Reworking a helical minibinder against holo-[acyl-carrier-protein] synthase, one substitution at a time

The chemical problem here is a mixed surface. The target is holo-[acyl-carrier-protein] synthase, the enzyme that attaches the phosphopantetheine arm to acyl carrier protein. The site offers a cluster of positive charge (R14, K17, R29 and R30) beside greasy patches built from V26, F27, F65, L72, L79 and L85, with H23 and one acid, E69, among them. A binder has to answer the charge and cover the grease with the same few helices.

Target sequence: MVYGIGCDLCSIARMEKSLLGPHGAVFARRVFGPAEQAALGLPLAEEEGTARRTAHTVASAAADFAAKEAFLKAAGTGLREPFSLCEIEAVRLPGGAPAYRFSGRSAQWVEARRLRAHLSLSHEDGMAMAYCILETET

The starting binder is a 66-residue helical minibinder. Its acids D38, E40, D49 and D52 face the basic cluster, where D38 and E40 pair with R30, E40 also with R29, and D49 and D52 with K17. Helix 4 supplies most of the rest: F54, L58, F60, Y61, L62 and Q64 pack on the target, and K57 forms a salt bridge with E69.

Starting binder sequence: NSSKRYSVADLANLDLSSKKDRKKFKKIAKKIAKQRGDEELVDMVDDLDEDDIFQYKLIFYLLQGQ

Predicted structure:
Amino acid sequence: MVYGIGCDLCSIARMEKSLLGPHGAVFARRVFGPAEQAALGLPLAEEEGTARRTAHTVASAAADFAAKEAFLKAAGTGLREPFSLCEIEAVRLPGGAPAYRFSGRSAQWVEARRLRAHLSLSHEDGMAMAYCILETET
Amino acid sequence: NSSKRYSVADLANLDLSSKKDRKKFKKIAKKIAKQRGDEELVDMVDDLDEDDIFQYKLIFYLLQGQ
Repeated sequence: MVYGIGCDLCSIARMEKSLLGPHGAVFARRVFGPAEQAALGLPLAEEEGTARRTAHTVASAAADFAAKEAFLKAAGTGLREPFSLCEIEAVRLPGGAPAYRFSGRSAQWVEARRLRAHLSLSHEDGMAMAYCILETET
Repeated sequence: NSSKRYSVADLANLDLSSKKDRKKFKKIAKKIAKQRGDEELVDMVDDLDEDDIFQYKLIFYLLQGQ
């Protein structure tokens, strides 16, 4: 049974501003979990290689951020259940399919409700999109 | 006033489309970050682009998640 749904759009340019800005390292460490940071190569180094690699990282980070926001909307909790963004990770399974990974209090919240989270990602024309469906296991 | 303890709930009712409320947000958010000893977040709040609502939302999420 569907518990909730949510979607979000994240500007790739806005994500770039955050990641490359004066607080980019703090932003990266606090918003993205360890799996996301490893997969994306975050925080970005000043000596980062090609513009193409940086652009791909930024687009993927925008999609991962949209996934976190889509989950928050699907959960529908507002301040009542304060989530940490770094605990709501968007990962890629073997074969490339996106999936959620939860940790900490966010994992406990999902497990207590016996929810299964589904994730779909897309990006085009400077926007990343995420769709989240939360369904009860039973 | 300097002894008042602020919480994330004090930010929740602010209208981020209002320039007046964004100034109030920045003031309160800085006090919460200082109360927690979170110097990195204090610096992020100090450097907020006051016309960038995304940065305000981000600060709110970071405060809420602690």

Every structure and every outcome below is computed, not measured, so whether any of these designs really binds is unknown. Each mutant is compared with the reference, meaning the best design so far.

1. The first mutant carries L62R, in helix 4 of the binder. Relative to the reference, L62R makes the predicted interaction with the target much weaker. In the reference, L62 lays a neutral, greasy side chain against the target's R30. With arginine there, the prediction no longer settles on a trustworthy placement of the binder, so the new contacts can't be read. A likely reason is charge: the substitution puts a second positive group beside R30. The reference keeps L62.

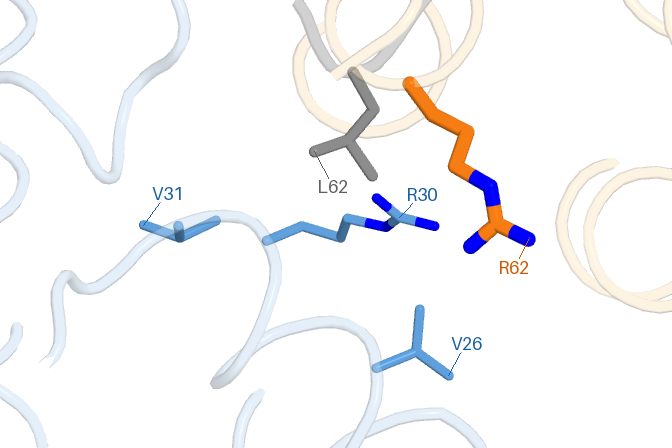
Close-up of L62R, with the old side chain in gray, the new one in orange and the target's V26, R30 and V31 in blue. In every panel, a dashed line is a polar contact in that particular model; the text counts only contacts that most of the models share.

2. The next mutant carries L41I, in helix 3 of the binder. L41I binding outlook: likely neutral, by prediction. L41 only grazes the target's R30, whereas I41 packs against it. At the same time the binder's M44 gives up its packing on the target's V26. The two side chains are similar in size and equally greasy, so a small trade of this kind plausibly comes out even. The reference keeps L41.

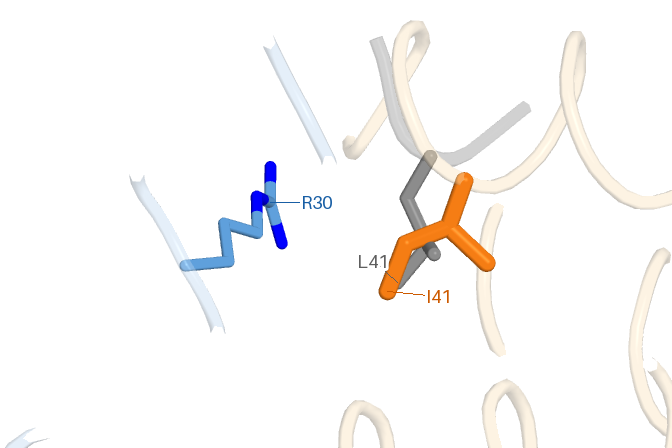
Close-up of L41I, showing the old and new side chains near the target's R30.

3. This mutant carries D38N, in the loop just before helix 3. Bottom line on D38N: poorer predicted binding. D38 forms a salt bridge with the target's R30, and N38 hardly touches that arginine. Elsewhere, E40 loses its salt bridge with R29, Q64 its packing on P82 and G65 its backbone hydrogen bond to S84. F54 picks up packing on C10 and M15, and Y61 on L79, but this doesn't make up the loss. Asparagine is close to aspartate in size and still polar, so the missing negative charge is the probable cause. The reference keeps D38.

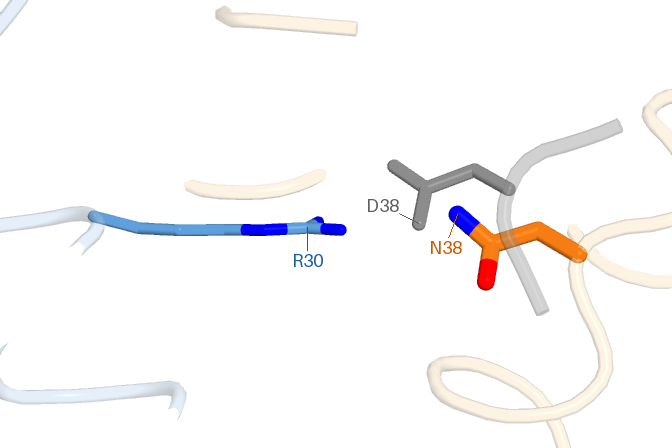
Close-up of D38N, showing the old and new side chains near the target's R30.

4. Here the substitution is D43T, in helix 3 of the binder. According to the prediction, the D43T variant binds the target no differently from the reference. D43 sits at the edge of the target's H23 with very little contact, while T43 packs on it. The extra touch buys nothing visible. One reading is that a small side chain at the rim adds too little buried surface to matter. The reference keeps D43.

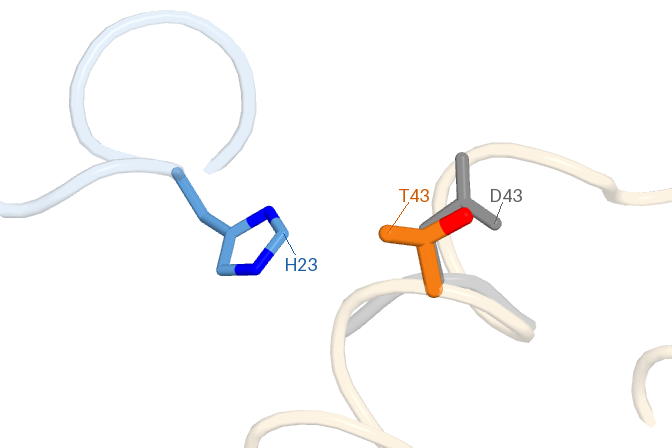
Close-up of D43T, showing the old and new side chains near the target's H23.

5. This mutant returns to the loop before helix 3 with D38S. The D38S variant is predicted to lose affinity for the target. Once more the salt bridge between the binder's D38 and the target's R30 disappears, and S38 barely reaches the arginine. F54 gains packing on C10, M15 and S18, yet the outcome is still worse. Serine is polar but uncharged, like asparagine, so both variants fit the idea that R30 wants a negative partner here. The reference keeps D38.

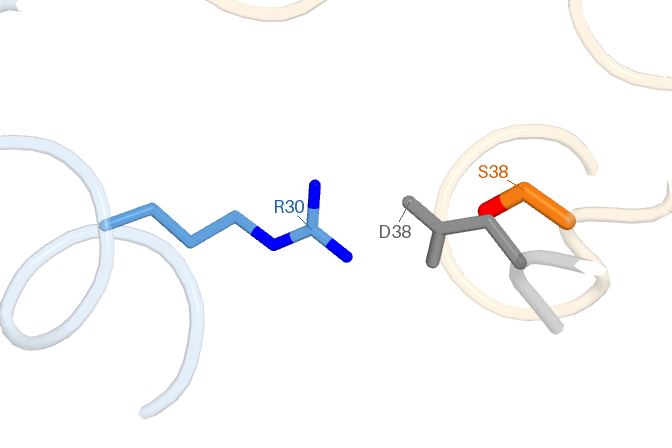
Close-up of D38S, showing the old and new side chains near the target's R30.

6. This mutant carries Q64A, near the end of helix 4. Relative to the reference, Q64A makes the predicted interaction with the target stronger. Q64 packs on the target's L79 and P82, and A64 hardly touches either. In exchange, the binder's V8 now packs on L79 and F54 on C10. Perhaps trimming a polar side chain from a greasy spot lets a greasy one take over at L79. The F54 contact is a poor explanation by itself, since it also appears in both weaker D38 variants. Q64A is carried forward, and the design containing it becomes the reference.

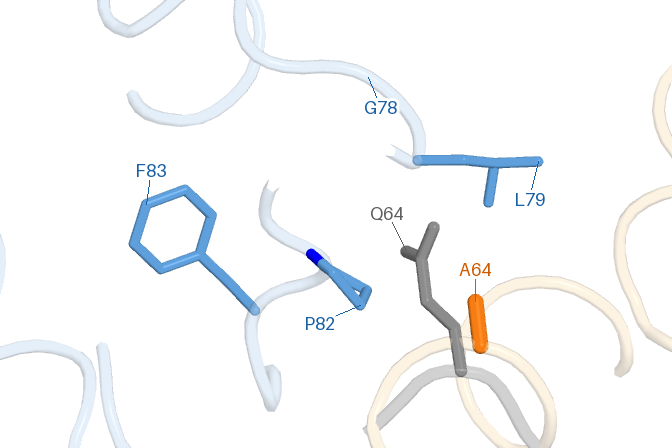
Close-up of Q64A, showing the old and new side chains near the target's G78, L79, P82 and F83.

7. On the new reference, this mutant carries Y61L, in helix 4. Y61L binding outlook: likely neutral, by prediction. Y61 packs on the target's F65, E69, L72 and L85 and also hydrogen-bonds to E69. L61 keeps only the packing on E69 and L85. That is a clear thinning of contacts without a matching penalty. Possibly leucine's greasy character suits the patch well enough to offset the lost hydrogen bond, though the contacts don't prove it. The reference keeps Y61.

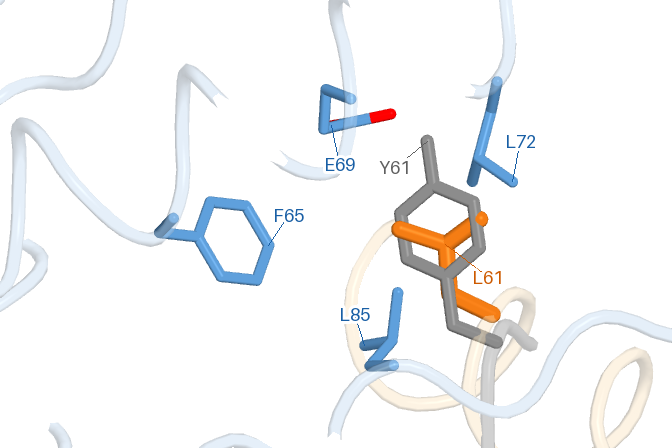
Close-up of Y61L, showing the old and new side chains near the target's F65, E69, L72 and L85.

8. The substitution here is L62I, at the helix 4 position that faces R30. Bottom line on L62I: predicted binding unaffected. L62 packs on the target's R30, and I62 packs on both R30 and its neighbor V31. Away from the substitution, the binder's D52 loses a salt bridge with R14. Isoleucine is as greasy as leucine and about the same size, which probably explains why the position tolerates the swap. The reference keeps L62.

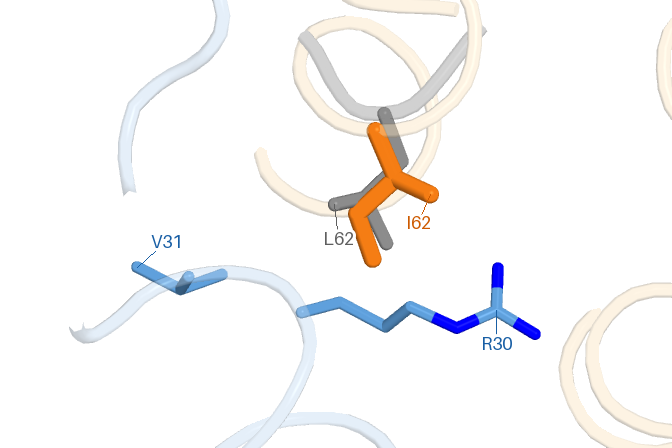
Close-up of L62I, showing the old and new side chains near the target's R30 and V31.

9. This mutant carries I53P, at the start of helix 4. According to the prediction, the I53P variant binds the target no differently from the reference. I53 has no steady contact with the target, and P53 only brushes R14. Proline often disrupts helices, but it is usually accepted in the first turn, which may be why it does no harm here. The mutant also loses the packing of V8 on L79 and of F54 on C10, the two contacts that arrived with Q64A. Those contacts alone therefore don't account for that earlier gain. The reference keeps I53.

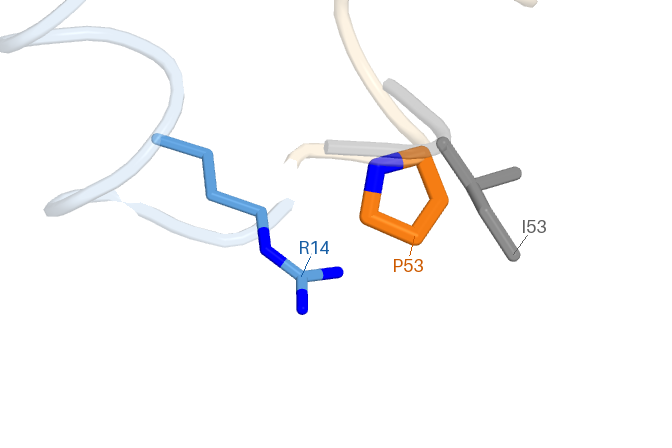
Close-up of I53P, showing the old and new side chains near the target's R14.

10. Next comes A9E, in helix 1 of the binder. The A9E variant is predicted to keep the affinity of the reference. A9 barely meets the target's L79, and the longer E9 packs on it. More contact doesn't mean a better mutant in this case. Glutamate is charged and leucine is greasy, so the added packing is probably worth little. The reference keeps A9.

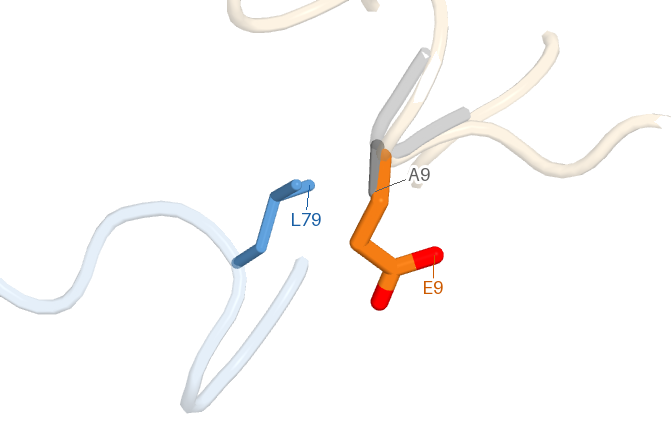
Close-up of A9E, showing the old and new side chains near the target's L79.

11. This mutant carries E40F, in helix 3 of the binder. Relative to the reference, E40F makes the predicted interaction with the target much weaker. E40 packs on the target's V26 and forms salt bridges with both R29 and R30. F40 touches more of the surface, packing on H23, V26, F27 and R30, but it can't form either salt bridge. M44 also lets go of V26. The likely lesson is that wider greasy contact doesn't replace a negative charge set between two arginines. The reference keeps E40.

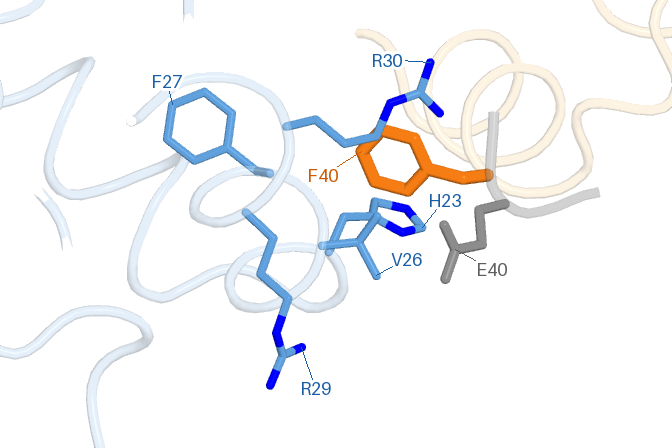
Close-up of E40F, showing the old and new side chains near the target's H23, V26, F27, R29 and R30.

12. The substitution is L58V, in the middle of helix 4. L58V binding outlook: likely positive, by prediction. L58 packs on the target's F27, while V58 packs on both F27 and F65. Around it, D49 gains packing on K17, and D52 gives up its salt bridge with K17 but packs on R14. Valine is smaller than leucine and just as free of charge, so it may simply fit better between two aromatic rings. The shifts at D49 and D52 could also contribute. L58V is carried forward, and the reference now holds Q64A and L58V.

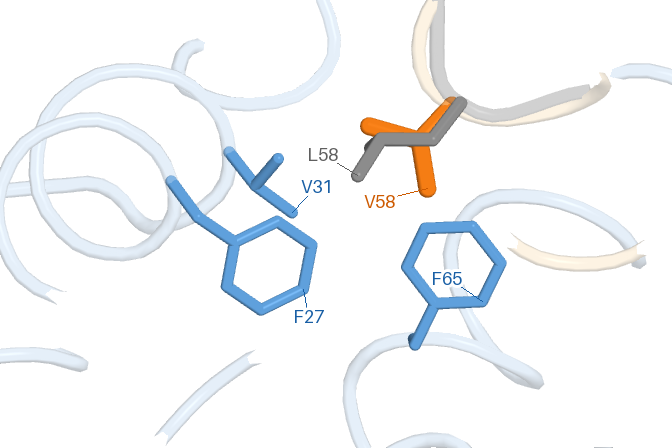
Close-up of L58V, showing the old and new side chains near the target's F27, V31 and F65.

13. This mutant carries L62P, again at the helix 4 position facing R30. Bottom line on L62P: far poorer predicted binding. The local contacts look healthy, since L62 packs on the target's R30 and P62 packs on R30 and V31. K57 gains packing on E69 and F60 on L79, while V8 loses L79, D49 loses K17 and F54 loses F27. This list doesn't explain so large a drop. The more probable cause is the backbone, because proline within a helix tends to bend or break it. The reference keeps L62.

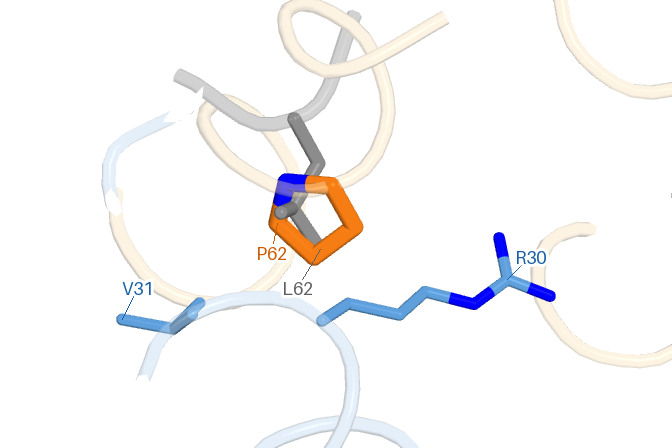
Close-up of L62P, showing the old and new side chains near the target's R30 and V31.

14. A9E is tried again, now on the updated reference. According to the prediction, the A9E variant binds the target no differently from the reference. As before, A9 hardly touches the target's L79 and E9 packs on it. The same contact change gives the same flat result in two backgrounds, which fits the view that a charged side chain gains little from a leucine. The reference keeps A9.

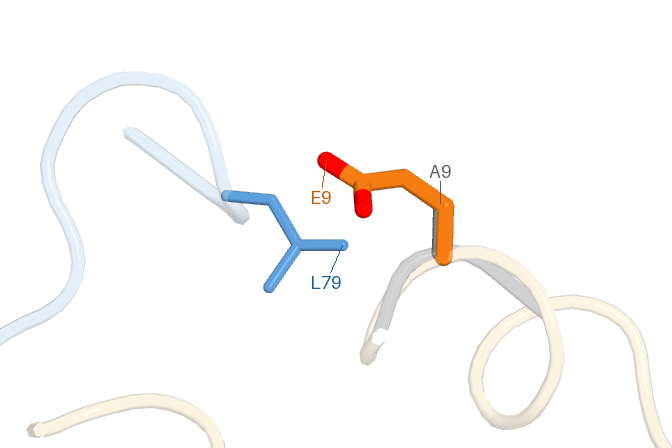
Close-up of A9E in the updated reference, showing the old and new side chains near the target's L79.

15. Y61L also returns on the updated reference. The Y61L variant is predicted to keep the affinity of the reference. Y61 packs on the target's F65, E69, L72 and L85 and hydrogen-bonds to E69, whereas L61 packs on L85 alone. The binder's K57 picks up packing on F65, which may cover part of the loss. The contacts would suggest a weaker mutant, and they don't explain why none is predicted. The reference keeps Y61.

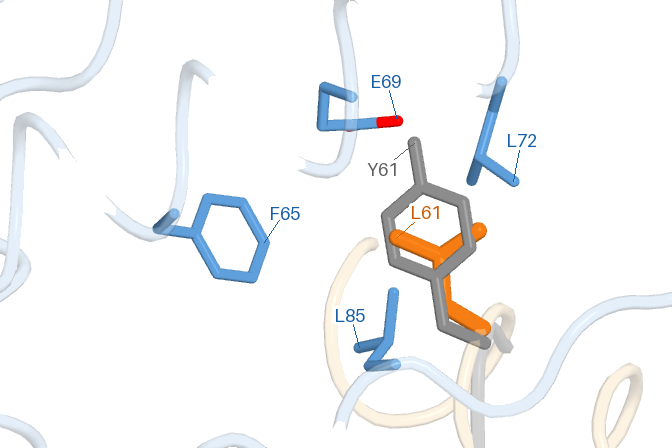
Close-up of Y61L in the updated reference, showing the old and new side chains near the target's F65, E69, L72 and L85.

16. This mutant carries I53P on the updated reference. Relative to the reference, I53P makes the predicted interaction with the target neither stronger nor weaker. I53 barely meets the target's R14, while P53 packs on it, and K57 gains packing on E69. Proline offers no charge to pair with an arginine, so the added contact is probably a weak one. The reference keeps I53.

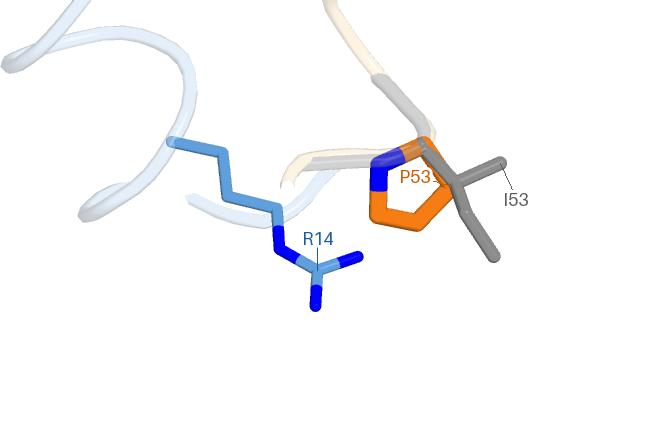
Close-up of I53P in the updated reference, showing the old and new side chains near the target's R14.

17. The substitution is S3G, in the loop at the start of the binder. S3G binding outlook: likely neutral, by prediction. Neither S3 nor G3 has a steady contact with the target, and no other contact changes. Removing a small side chain that sits away from the interface would be expected to do little. The reference keeps S3.

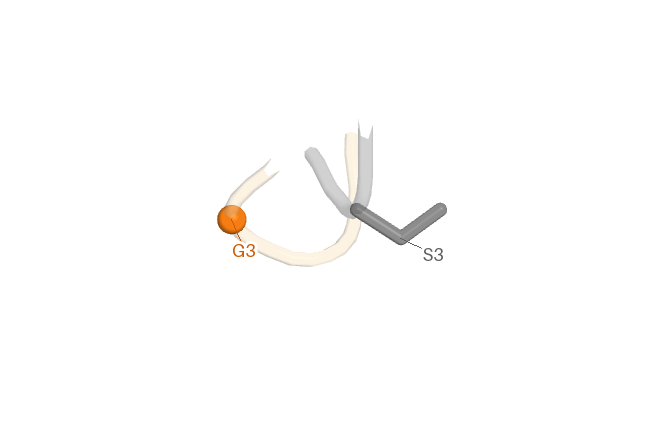
Close-up of S3G, where no target residue is close enough to be drawn.

18. L41I is repeated on the updated reference. Bottom line on L41I: predicted binding unaffected. I41 packs on the target's R30 where L41 only grazes it, and M44 again loses its packing on V26. The same trade between two similar greasy side chains again comes out level. The reference keeps L41.

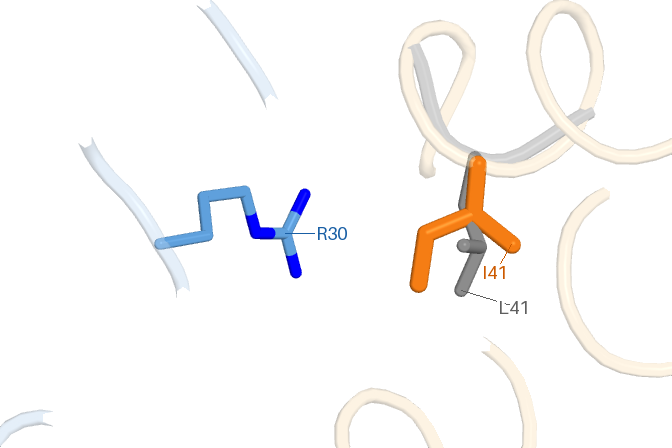
Close-up of L41I in the updated reference, showing the old and new side chains near the target's R30.

19. This mutant carries Q55G, in helix 4 of the binder. According to the prediction, the Q55G variant binds the target no differently from the reference. Q55 lightly touches the target's K17 and S18, and G55 lightly touches R14. D49 loses packing on K17 and F54 loses packing on M15. Glycine usually loosens a helix, so the flat result is mildly surprising, and the contacts don't explain it. The reference keeps Q55.

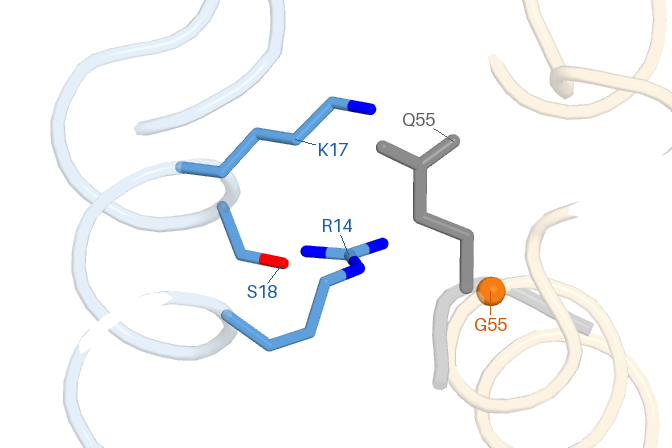
Close-up of Q55G, showing the old and new side chains near the target's R14, K17 and S18.

The best design overall is therefore the starting binder with Q64A plus L58V, and it is predicted to bind far better than the start.

Final binder sequence: NSSKRYSVADLANLDLSSKKDRKKFKKIAKKIAKQRGDEELVDMVDDLDEDDIFQYKVIFYLLAGQ

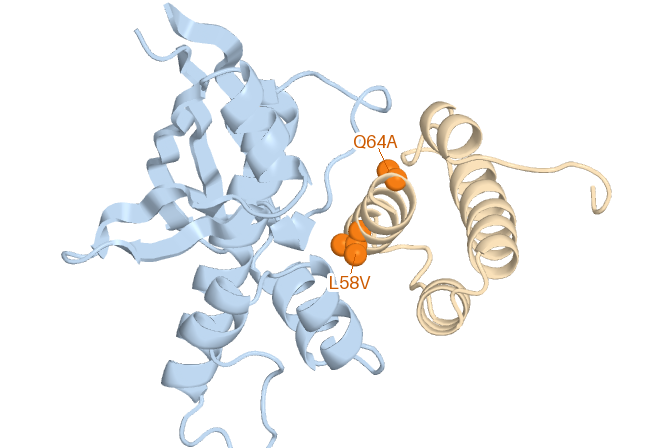
The whole final complex, with the target in pale blue, the binder in pale orange and the side chains that differ from the start as orange spheres.

What does this target want from a binder? The predictions favor acids facing the arginines first of all. Position 38 should stay negative, since neither asparagine nor serine holds R30. Position 40 likewise favors glutamate between R29 and R30, although phenylalanine is the only alternative tried. D49 and D52 appear to serve K17 and R14 in the same way, but neither is tested directly.

Helix 4 carries the greasy half. Position 62 favors leucine or isoleucine against R30, and both arginine and proline are best avoided there. Position 58 favors valine over leucine beside F27 and F65. Position 64 favors a small alanine over glutamine near L79 and P82, though the reason is less certain. Position 61 accepts tyrosine or leucine. F54 and K57, which meet the aromatic residues and E69 respectively, look important from their contacts but remain untested.

Positions 3, 9, 41, 43, 53 and 55 tolerate the single swap tried at each, so they are poor places to look for large gains. Finally, counting contacts is a weak guide on this surface: E40F and L62P both add packing where they sit, and both are predicted to be much worse. Matching charge and keeping helix 4 intact are what the predictions favor.